# Mutating a nanobody against an acyl carrier protein

The target is acyl carrier protein from a Puniceicoccaceae bacterium.

Target sequence: MMTLEKFIDNFESTVDGIEPGSLSGQDVFRSLKQWDSLAVLMFIDMVDAEYDVRLSSREMKDAETLGELHALIVSKQQAG

Starting nanobody, numbered sequentially along the chain: QVQLQESGGGLVQPGGSLRLSCAASGRTDGILADSWFRQAPGKEREFVATALARRGSTFYADSVQGRFTVSRDNAKNTVYLQMNSLKPEDTAVYYCAIYRLTSPRDRKIYWGQGTQVTVSS

Co-folded model of the target and the binder:
Amino acid sequence: MMTLEKFIDNFESTVDGIEPGSLSGQDVFRSLKQWDSLAVLMFIDMVDAEYDVRLSSREMKDAETLGELHALIVSKQQAG
Amino acid sequence: QVQLQESGGGLVQPGGSLRLSCAASGRTDGILADSWFRQAPGKEREFVATALARRGSTFYADSVQGRFTVSRDNAKNTVYLQMNSLKPEDTAVYYCAIYRLTSPRDRKIYWGQGTQVTVSS
């Protein structure tokens, strides 16, 4: 079972330059200056590896906050 | 902290329609997403649809895409699942789930008790 806290920890360690513990479920991940094209690719890889979920471009585009993104991922993970 | 009340289930013929409702009460600040799941006898629970809270973007399982629509009435704190062109394989108990942020880095999932949908001639 994947907690929001663990998801944010994974995000922070995947995206280069983010201070551990600094983000919350209310943060809009695309507003982060560290959110560049490399970060997107590394994040998609991390989600695939940790959650067995392949995020589409639309999902990445339309989810806004870390909390929303996590809720979508967990919903899809549970449904397989 | 959040109570969910599902309704709208029932028996319907193939090709028919039903609208499920999930009314949320209690602590409704910090909602991240509303999801629908279903579970048929002897099968694992499966994802049906999600509506994200901020802009209301919606996502569907392939098996229901184009037939089911999830929507939210924010004034009533209610999420709907409109199910059209129902098939016998849609027969299941349908569950509403709400994902709610409970602190900056924690969330809870709140589940309804389920509503039975039976598609049968």

All structures and effects on binding here are computed, not measured, and reflect how a structure prediction model judges the interface.

## Trial 1: Ser35Asn + Ser57Asp

Ser35Asn + Ser57Asp is predicted to bind far worse than the starting design, which remains the template. In the template, CDR1 Ser35 hydrogen-bonds to target Ser75, and CDR2 Ser57 rests against target Asp62. The variant cannot be placed reliably, so its contacts are unknown. Asparagine may be an awkward fit, or the new aspartate may repel target Asp62.

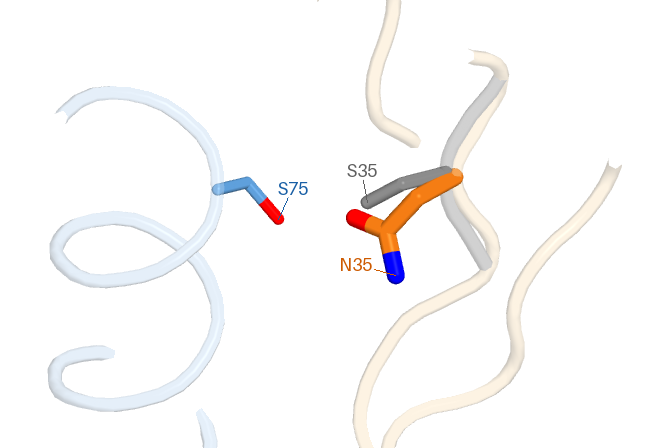
Ser35Asn beside target Ser75, overlaid on the template's pose, with the old side chain gray, the new one orange and target residues blue. The close-ups each come from a single predicted structure, whose polar contacts are dashed; the text follows the consensus of the predictions, so the two can differ.

## Trial 2: Arg55Gly + Arg107Tyr

With Arg55Gly + Arg107Tyr, predicted binding is much worse, and the template stands. CDR2 Arg55 forms salt bridges with target Asp62 and Glu64, while glycine keeps no lasting contact. In CDR3, Tyr107 still lies against target Leu4 and His70 but lacks arginine's hydrogen bond to the Met2 backbone. Taking the positive charge away from an acidic patch is a plausible cause, though neither mutation is isolated.

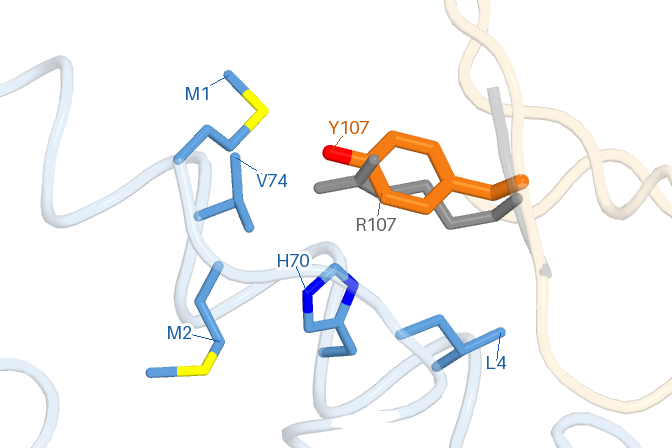
Arg107Tyr with target Met1, Met2, Leu4, His70 and Val74.

## Trial 3: Arg105Trp

Arg105Trp is predicted to bind far worse and is dropped. CDR3 Arg105 makes salt bridges with target Asp9 and Glu12, lies along Ile8 and Gly21, and hydrogen-bonds to the Leu23 backbone. With tryptophan, the model finds no dependable binding position. A rigid, neutral ring cannot pair with those acids, which suggests that the arginine is an anchor.

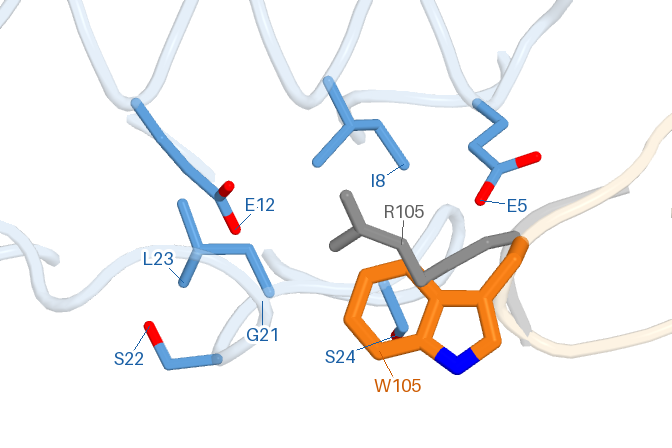
Arg105Trp overlaid on the template's pose, near target Glu5, Ile8, Glu12 and Gly21 through Ser24.

## Trial 4: Arg54Leu + Arg55Lys

Arg54Leu + Arg55Lys is predicted to bind better and becomes the template. Leu54 in CDR2 gives up a salt bridge to target Glu64 but still touches it and keeps the backbone hydrogen bond to Glu68. Lys55 retains its own salt bridge to Glu64, loses the one to Asp62, and sheds arginine's close approach to positively charged target Arg30. Binder Ser57 gains a hydrogen bond to the target's Asp62 backbone. Relief of repulsion may outweigh the lost pairings, but the credit cannot be divided between the mutations.

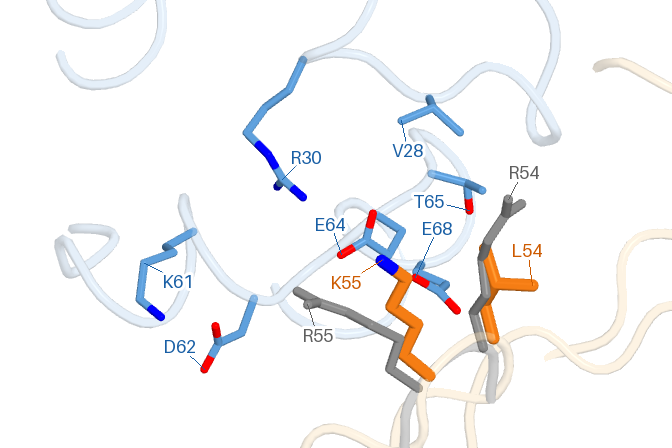
Arg54Leu + Arg55Lys near target Arg30, Lys61, Asp62, Glu64 and Glu68.

## Trial 5: Asp106Ser

Asp106Ser leaves predicted binding about the same and is not adopted. CDR3 Asp106 sits near the like charge of target Glu5, whereas serine only grazes target Leu4. The repulsion apparently costs little, perhaps because water screens it.

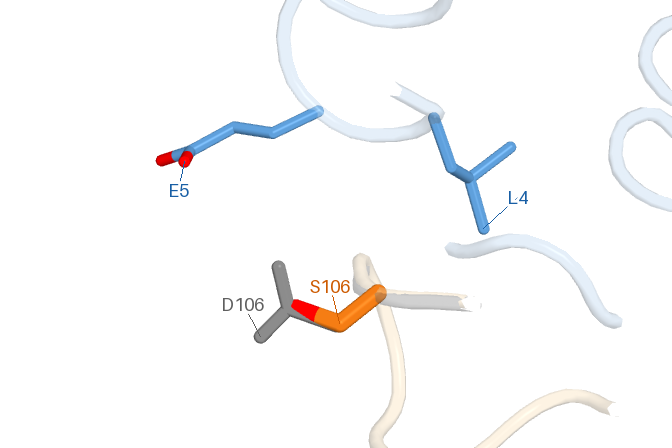
Asp106Ser with target Leu4 and Glu5.

## Trial 6: Thr50Ala + Ser57Asp + Arg107Ser

Thr50Ala + Ser57Asp + Arg107Ser is predicted to bind worse, so the template is unchanged. Ala50 in CDR2 loses threonine's contact with target Leu72. Asp57 trades the hydrogen bond to the target's Asp62 backbone for a negative charge beside that acid. Ser107 still reaches target Leu4, but no longer Met2 or His70. Any of these could contribute.

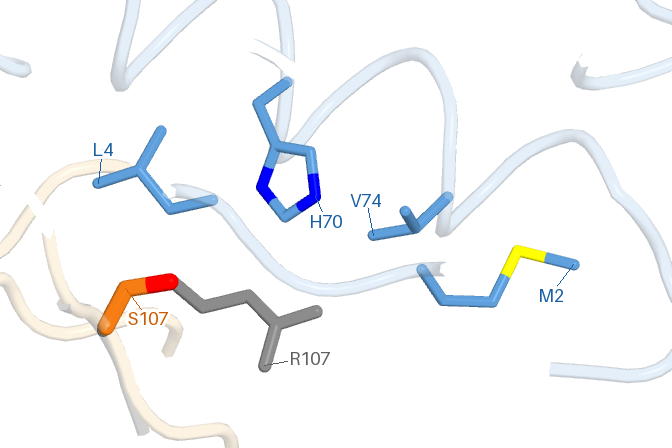
Arg107Ser with target Met2, Leu4, His70 and Val74.

## Trial 7: Ser35Thr + Phe59Gln + Pro104Tyr

The model predicts worse binding for Ser35Thr + Phe59Gln + Pro104Tyr, and the set is discarded. Thr35 preserves the hydrogen bond to target Ser75, and CDR3 Tyr104 keeps the backbone bond to Gly25 while adding contacts along Ser22 to Ser24. In CDR2, Phe59 covers target Arg58, Glu59 and Leu72. Glutamine leaves Arg58 and hydrogen-bonds to target Glu59, Asp62 and Lys76, while binder Thr58 loses its backbone bond to target Arg58. The new polar bonds may not repay the loss of a ring, since polar groups must shed water to form them.

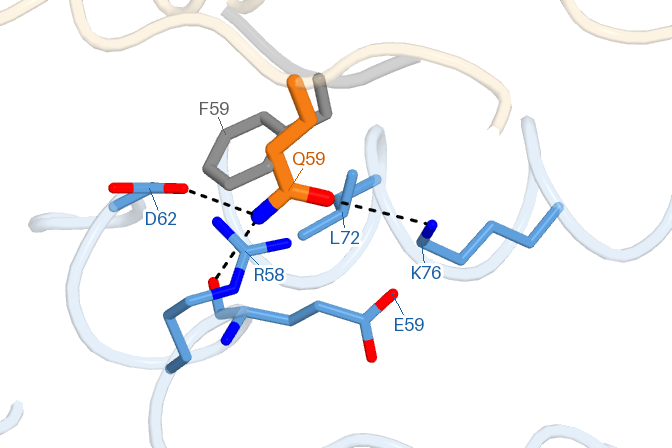
Phe59Gln with target Arg58, Glu59, Asp62, Leu72 and Lys76.

## Trial 8: Gly30Asn + Tyr99Phe + Asp106Ser

Gly30Asn + Tyr99Phe + Asp106Ser is predicted to bind better, and all three enter the template. CDR1 Asn30 brushes target Gln26, where glycine has no regular contact. CDR3 Phe99 stays against target Ala71 and Val74 but lacks tyrosine's hydrogen bond to Ser75, so a plain ring seems sufficient on this nonpolar patch. Ser106 again removes the charge near target Glu5. Because that change alone is neutral in trial 5, the gain probably involves the other mutations, though the contacts do not clearly explain it.

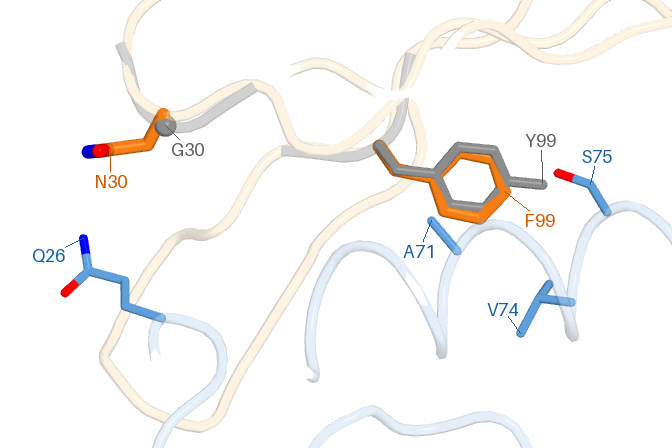
Tyr99Phe and Gly30Asn with target Gln26, Ala71, Val74 and Ser75.

## Trial 9: Leu52Phe

Predicted binding is far worse with Leu52Phe, which is set aside. CDR2 Leu52 nestles against target Ala63 and Glu68, while phenylalanine leaves Ala63 and meets Asp62, Glu68 and Leu72. Farther away, binder Ser35 and framework Phe37 lose target Ser75, and framework Phe47 moves from target Lys76 toward Gln78 and Ala79. The ring appears to fit poorly and shift the whole nanobody.

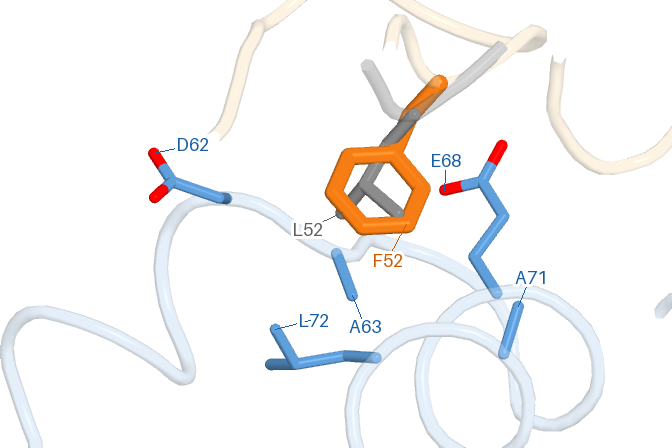
Leu52Phe with target Asp62, Ala63, Glu68, Ala71 and Leu72.

## Trial 10: Arg107Asn

Arg107Asn is predicted to bind better and joins the template. Asparagine gives up the hydrogen bond to the target's Met2 backbone, keeps the contact with Leu4, and hydrogen-bonds to His70, which arginine only leans on. Elsewhere, binder Phe59 gains target Asp62 and binder Leu101 loses target Gly25. A compact amide may suit this spot because it pairs with the histidine, a bond that neither tyrosine nor serine makes here.

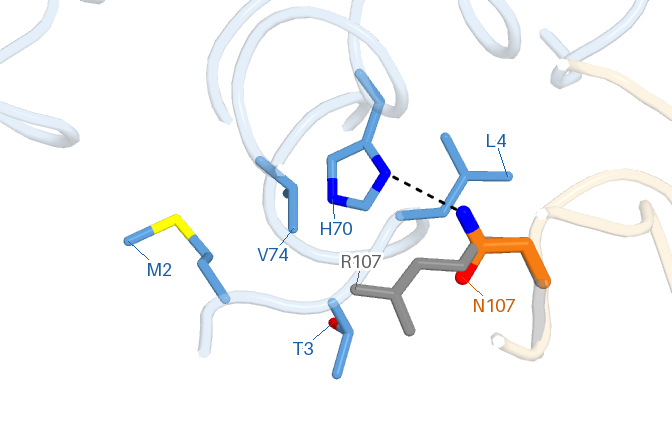
Arg107Asn with target Met2, Thr3, Leu4, His70 and Val74.

## Trial 11: Lys55His + Leu101Phe + Ile109Asp

Lys55His + Leu101Phe + Ile109Asp is predicted to bind far worse and goes no further. His55 turns the salt bridge with target Glu64 into a hydrogen bond. In CDR3, Phe101 extends beyond target Gln26 to Leu4, Gly25 and Gly67, while Asp109 abandons isoleucine's contact with Met1 and only skims Gln78. Binder Ala53 and Ser57 also lose their holds on target Glu68 and Asp62, respectively. The wider reach of Phe101 may come at the expense of CDR2, but no single cause is established.

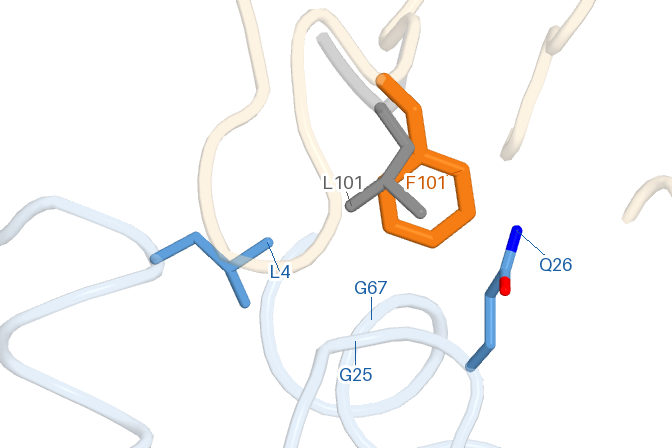
Leu101Phe with target Leu4, Gly25, Gln26 and Gly67.

## Trial 12: Leu52Gly

Leu52Gly is predicted to bind worse, and leucine stays. Glycine loses target Ala63 and hardly reaches Glu68. The binder's Lys55 salt bridge disappears too, as do the backbone bonds from Ala53 and Thr58 to the target. Leucine probably both fills a space and braces CDR2.

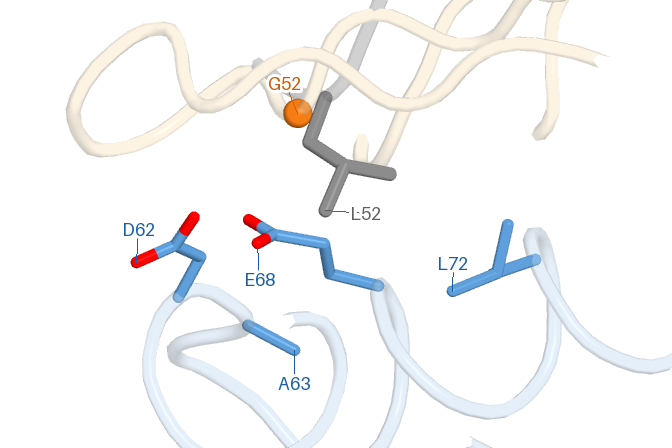
Leu52Gly with target Asp62, Ala63, Glu68 and Leu72.

## Trial 13: Leu52Pro

For Leu52Pro, predicted binding is much worse, and the template is retained. Proline touches target Glu68 but not Ala63. Binder Lys55 loses its salt bridge to target Glu64, and binder Ser57 its bond to the Asp62 backbone. Proline's constrained backbone may distort the loop. Like phenylalanine and glycine, it misses target Ala63, suggesting that leucine's shape matters.

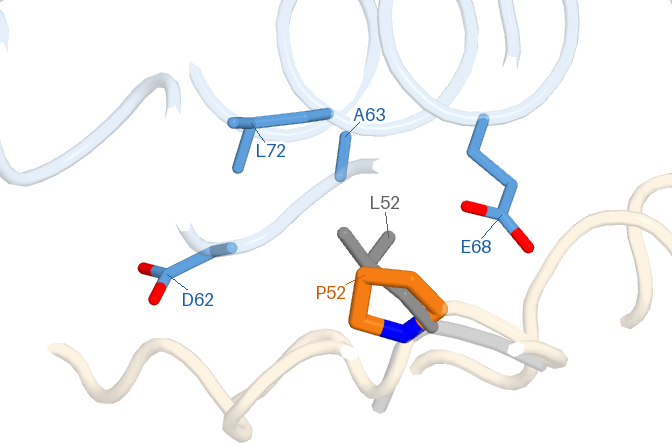
Leu52Pro with target Asp62, Ala63, Glu68 and Leu72.

## Trial 14: Leu32Tyr + Ser57Gln + Phe99Trp

Leu32Tyr + Ser57Gln + Phe99Trp makes no appreciable difference to predicted binding and is not carried forward. CDR1 Tyr32 adds target Ala71 to leucine's contact with Gly67, and Trp99 adds His70 to Ala71 and Val74. Gln57 still touches target Asp62 but loses the bond to its backbone, and binder Ser35 and Phe37 leave target Ser75. Extra aromatic coverage of this helix may simply offset the losses.

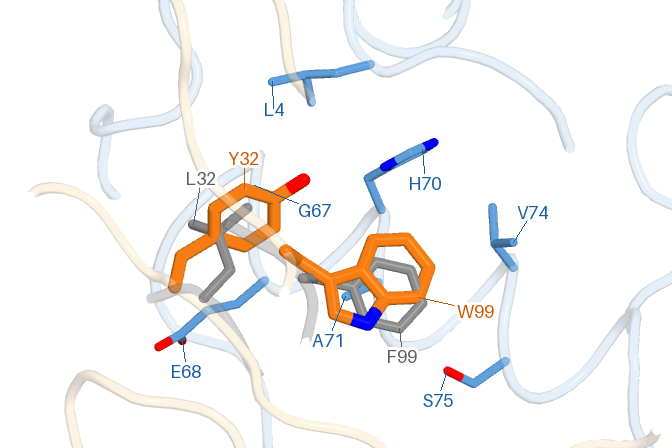
Phe99Trp and Leu32Tyr with target Gly67, His70, Ala71, Val74 and Ser75.

## Trial 15: Phe59Tyr + Leu101Val

Phe59Tyr + Leu101Val is predicted to bind far worse and is left behind. Tyr59 keeps target Arg58, Glu59 and Leu72 but loses Asp62, and binder Ser57 loses its bond to that residue's backbone. The shorter Val101 falls away from target Gln26. Either the added hydroxyl or the reduced reach could be responsible, though these modest changes do not fully explain so large a drop.

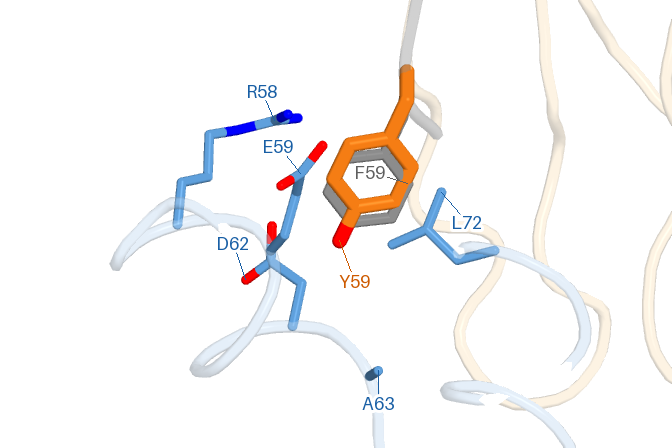
Phe59Tyr with target Arg58, Glu59, Asp62, Ala63 and Leu72.

## Trial 16: Phe59Gly

Predicted binding becomes far worse with Phe59Gly, so phenylalanine remains. Its ring spans target Arg58, Glu59, Asp62 and Leu72, and glycine holds none of them. Binder Thr58 also loses its backbone bond to target Arg58. This isolated change supports a need for a broad nonpolar surface here, consistent with the glutamine and tyrosine trials.

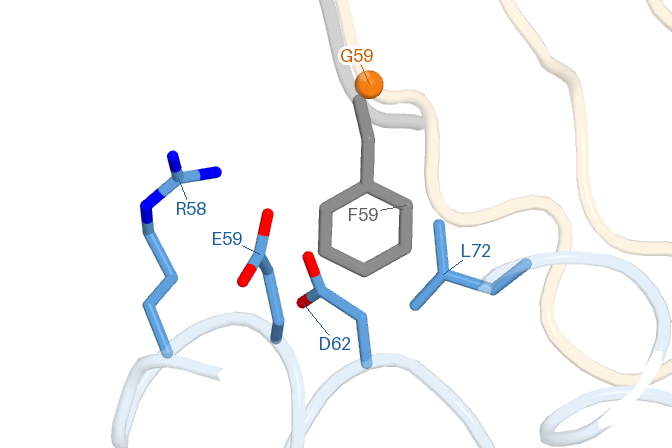
Phe59Gly with target Arg58, Glu59, Asp62 and Leu72.

## Trial 17: Leu32Phe + Leu52Phe + Ser106Asn

Leu32Phe + Leu52Phe + Ser106Asn is predicted to bind far worse than the template and is not kept. Phe32 adds target Glu68 to the Gly67 contact, and Asn106 lightly touches Glu5 as well as Leu4. Phe52 again exchanges target Ala63 for Asp62 and Leu72, and binder Ser35 and Phe37 again lose target Ser75. The resemblance to trial 9 makes Leu52Phe the likely main cause.

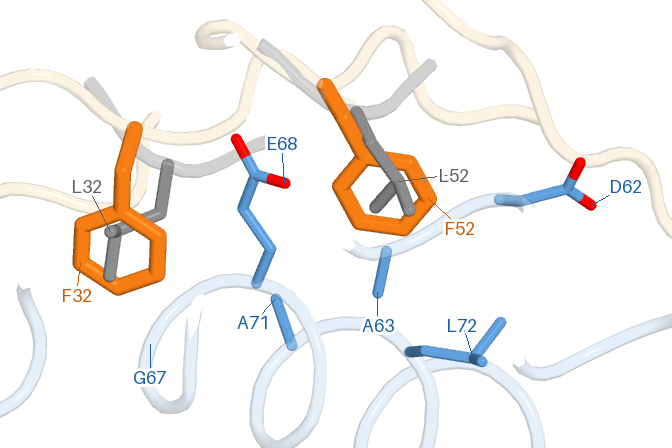
Leu52Phe and Leu32Phe with target Asp62, Ala63, Gly67, Glu68, Ala71 and Leu72.

## The final design

The best design is the template from trial 10, carrying Gly30Asn + Arg54Leu + Arg55Lys + Tyr99Phe + Asp106Ser + Arg107Asn. It is predicted to bind far better than the starting nanobody, with a confidently modelled interface.

Final sequence: QVQLQESGGGLVQPGGSLRLSCAASGRTDNILADSWFRQAPGKEREFVATALALKGSTFYADSVQGRFTVSRDNAKNTVYLQMNSLKPEDTAVYYCAIFRLTSPRSNKIYWGQGTQVTVSS

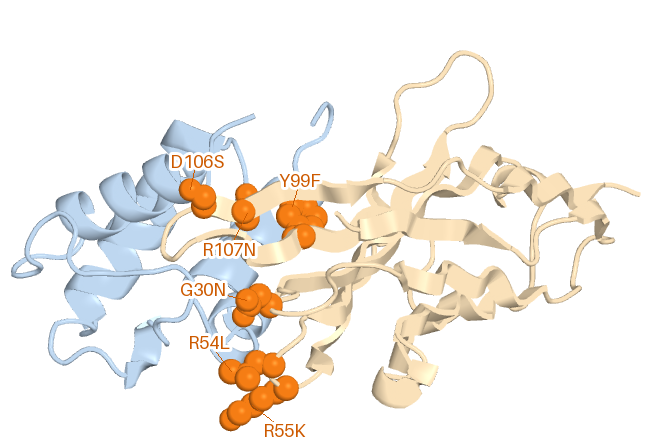
The final complex, with the target pale blue, the binder pale orange and side chains that differ from the start as orange spheres.

## What this target wants from a binder

Single mutations give the clearest evidence. The predictions favor Arg105 against the target's acidic Asp9 and Glu12, Leu52 fitted against Ala63 and Glu68, Phe59 spread over Arg58, Glu59, Asp62 and Leu72, and Asn107 hydrogen-bonded to His70.

Combined mutations give weaker support to other choices. Binder Lys55, alongside Leu54, pairs with target Glu64 while staying clear of Arg30. An aromatic ring at binder position 99 covers target Ala71 and Val74, Leu101 reaches target Gln26, and small polar serines at binder positions 35 and 57 bond to target Ser75 and the Asp62 backbone. Binder position 106 accepts either aspartate or serine.

The predictions argue against making binder position 52 bulkier, smaller or backbone-constrained, removing the ring at 59, or replacing Arg105 with tryptophan. More tentatively, they disfavor an acid at 57 and loss of the positive charge at 55. Added contacts alone are a poor guide, because several variants gain them while unseating other parts of the modelled interface.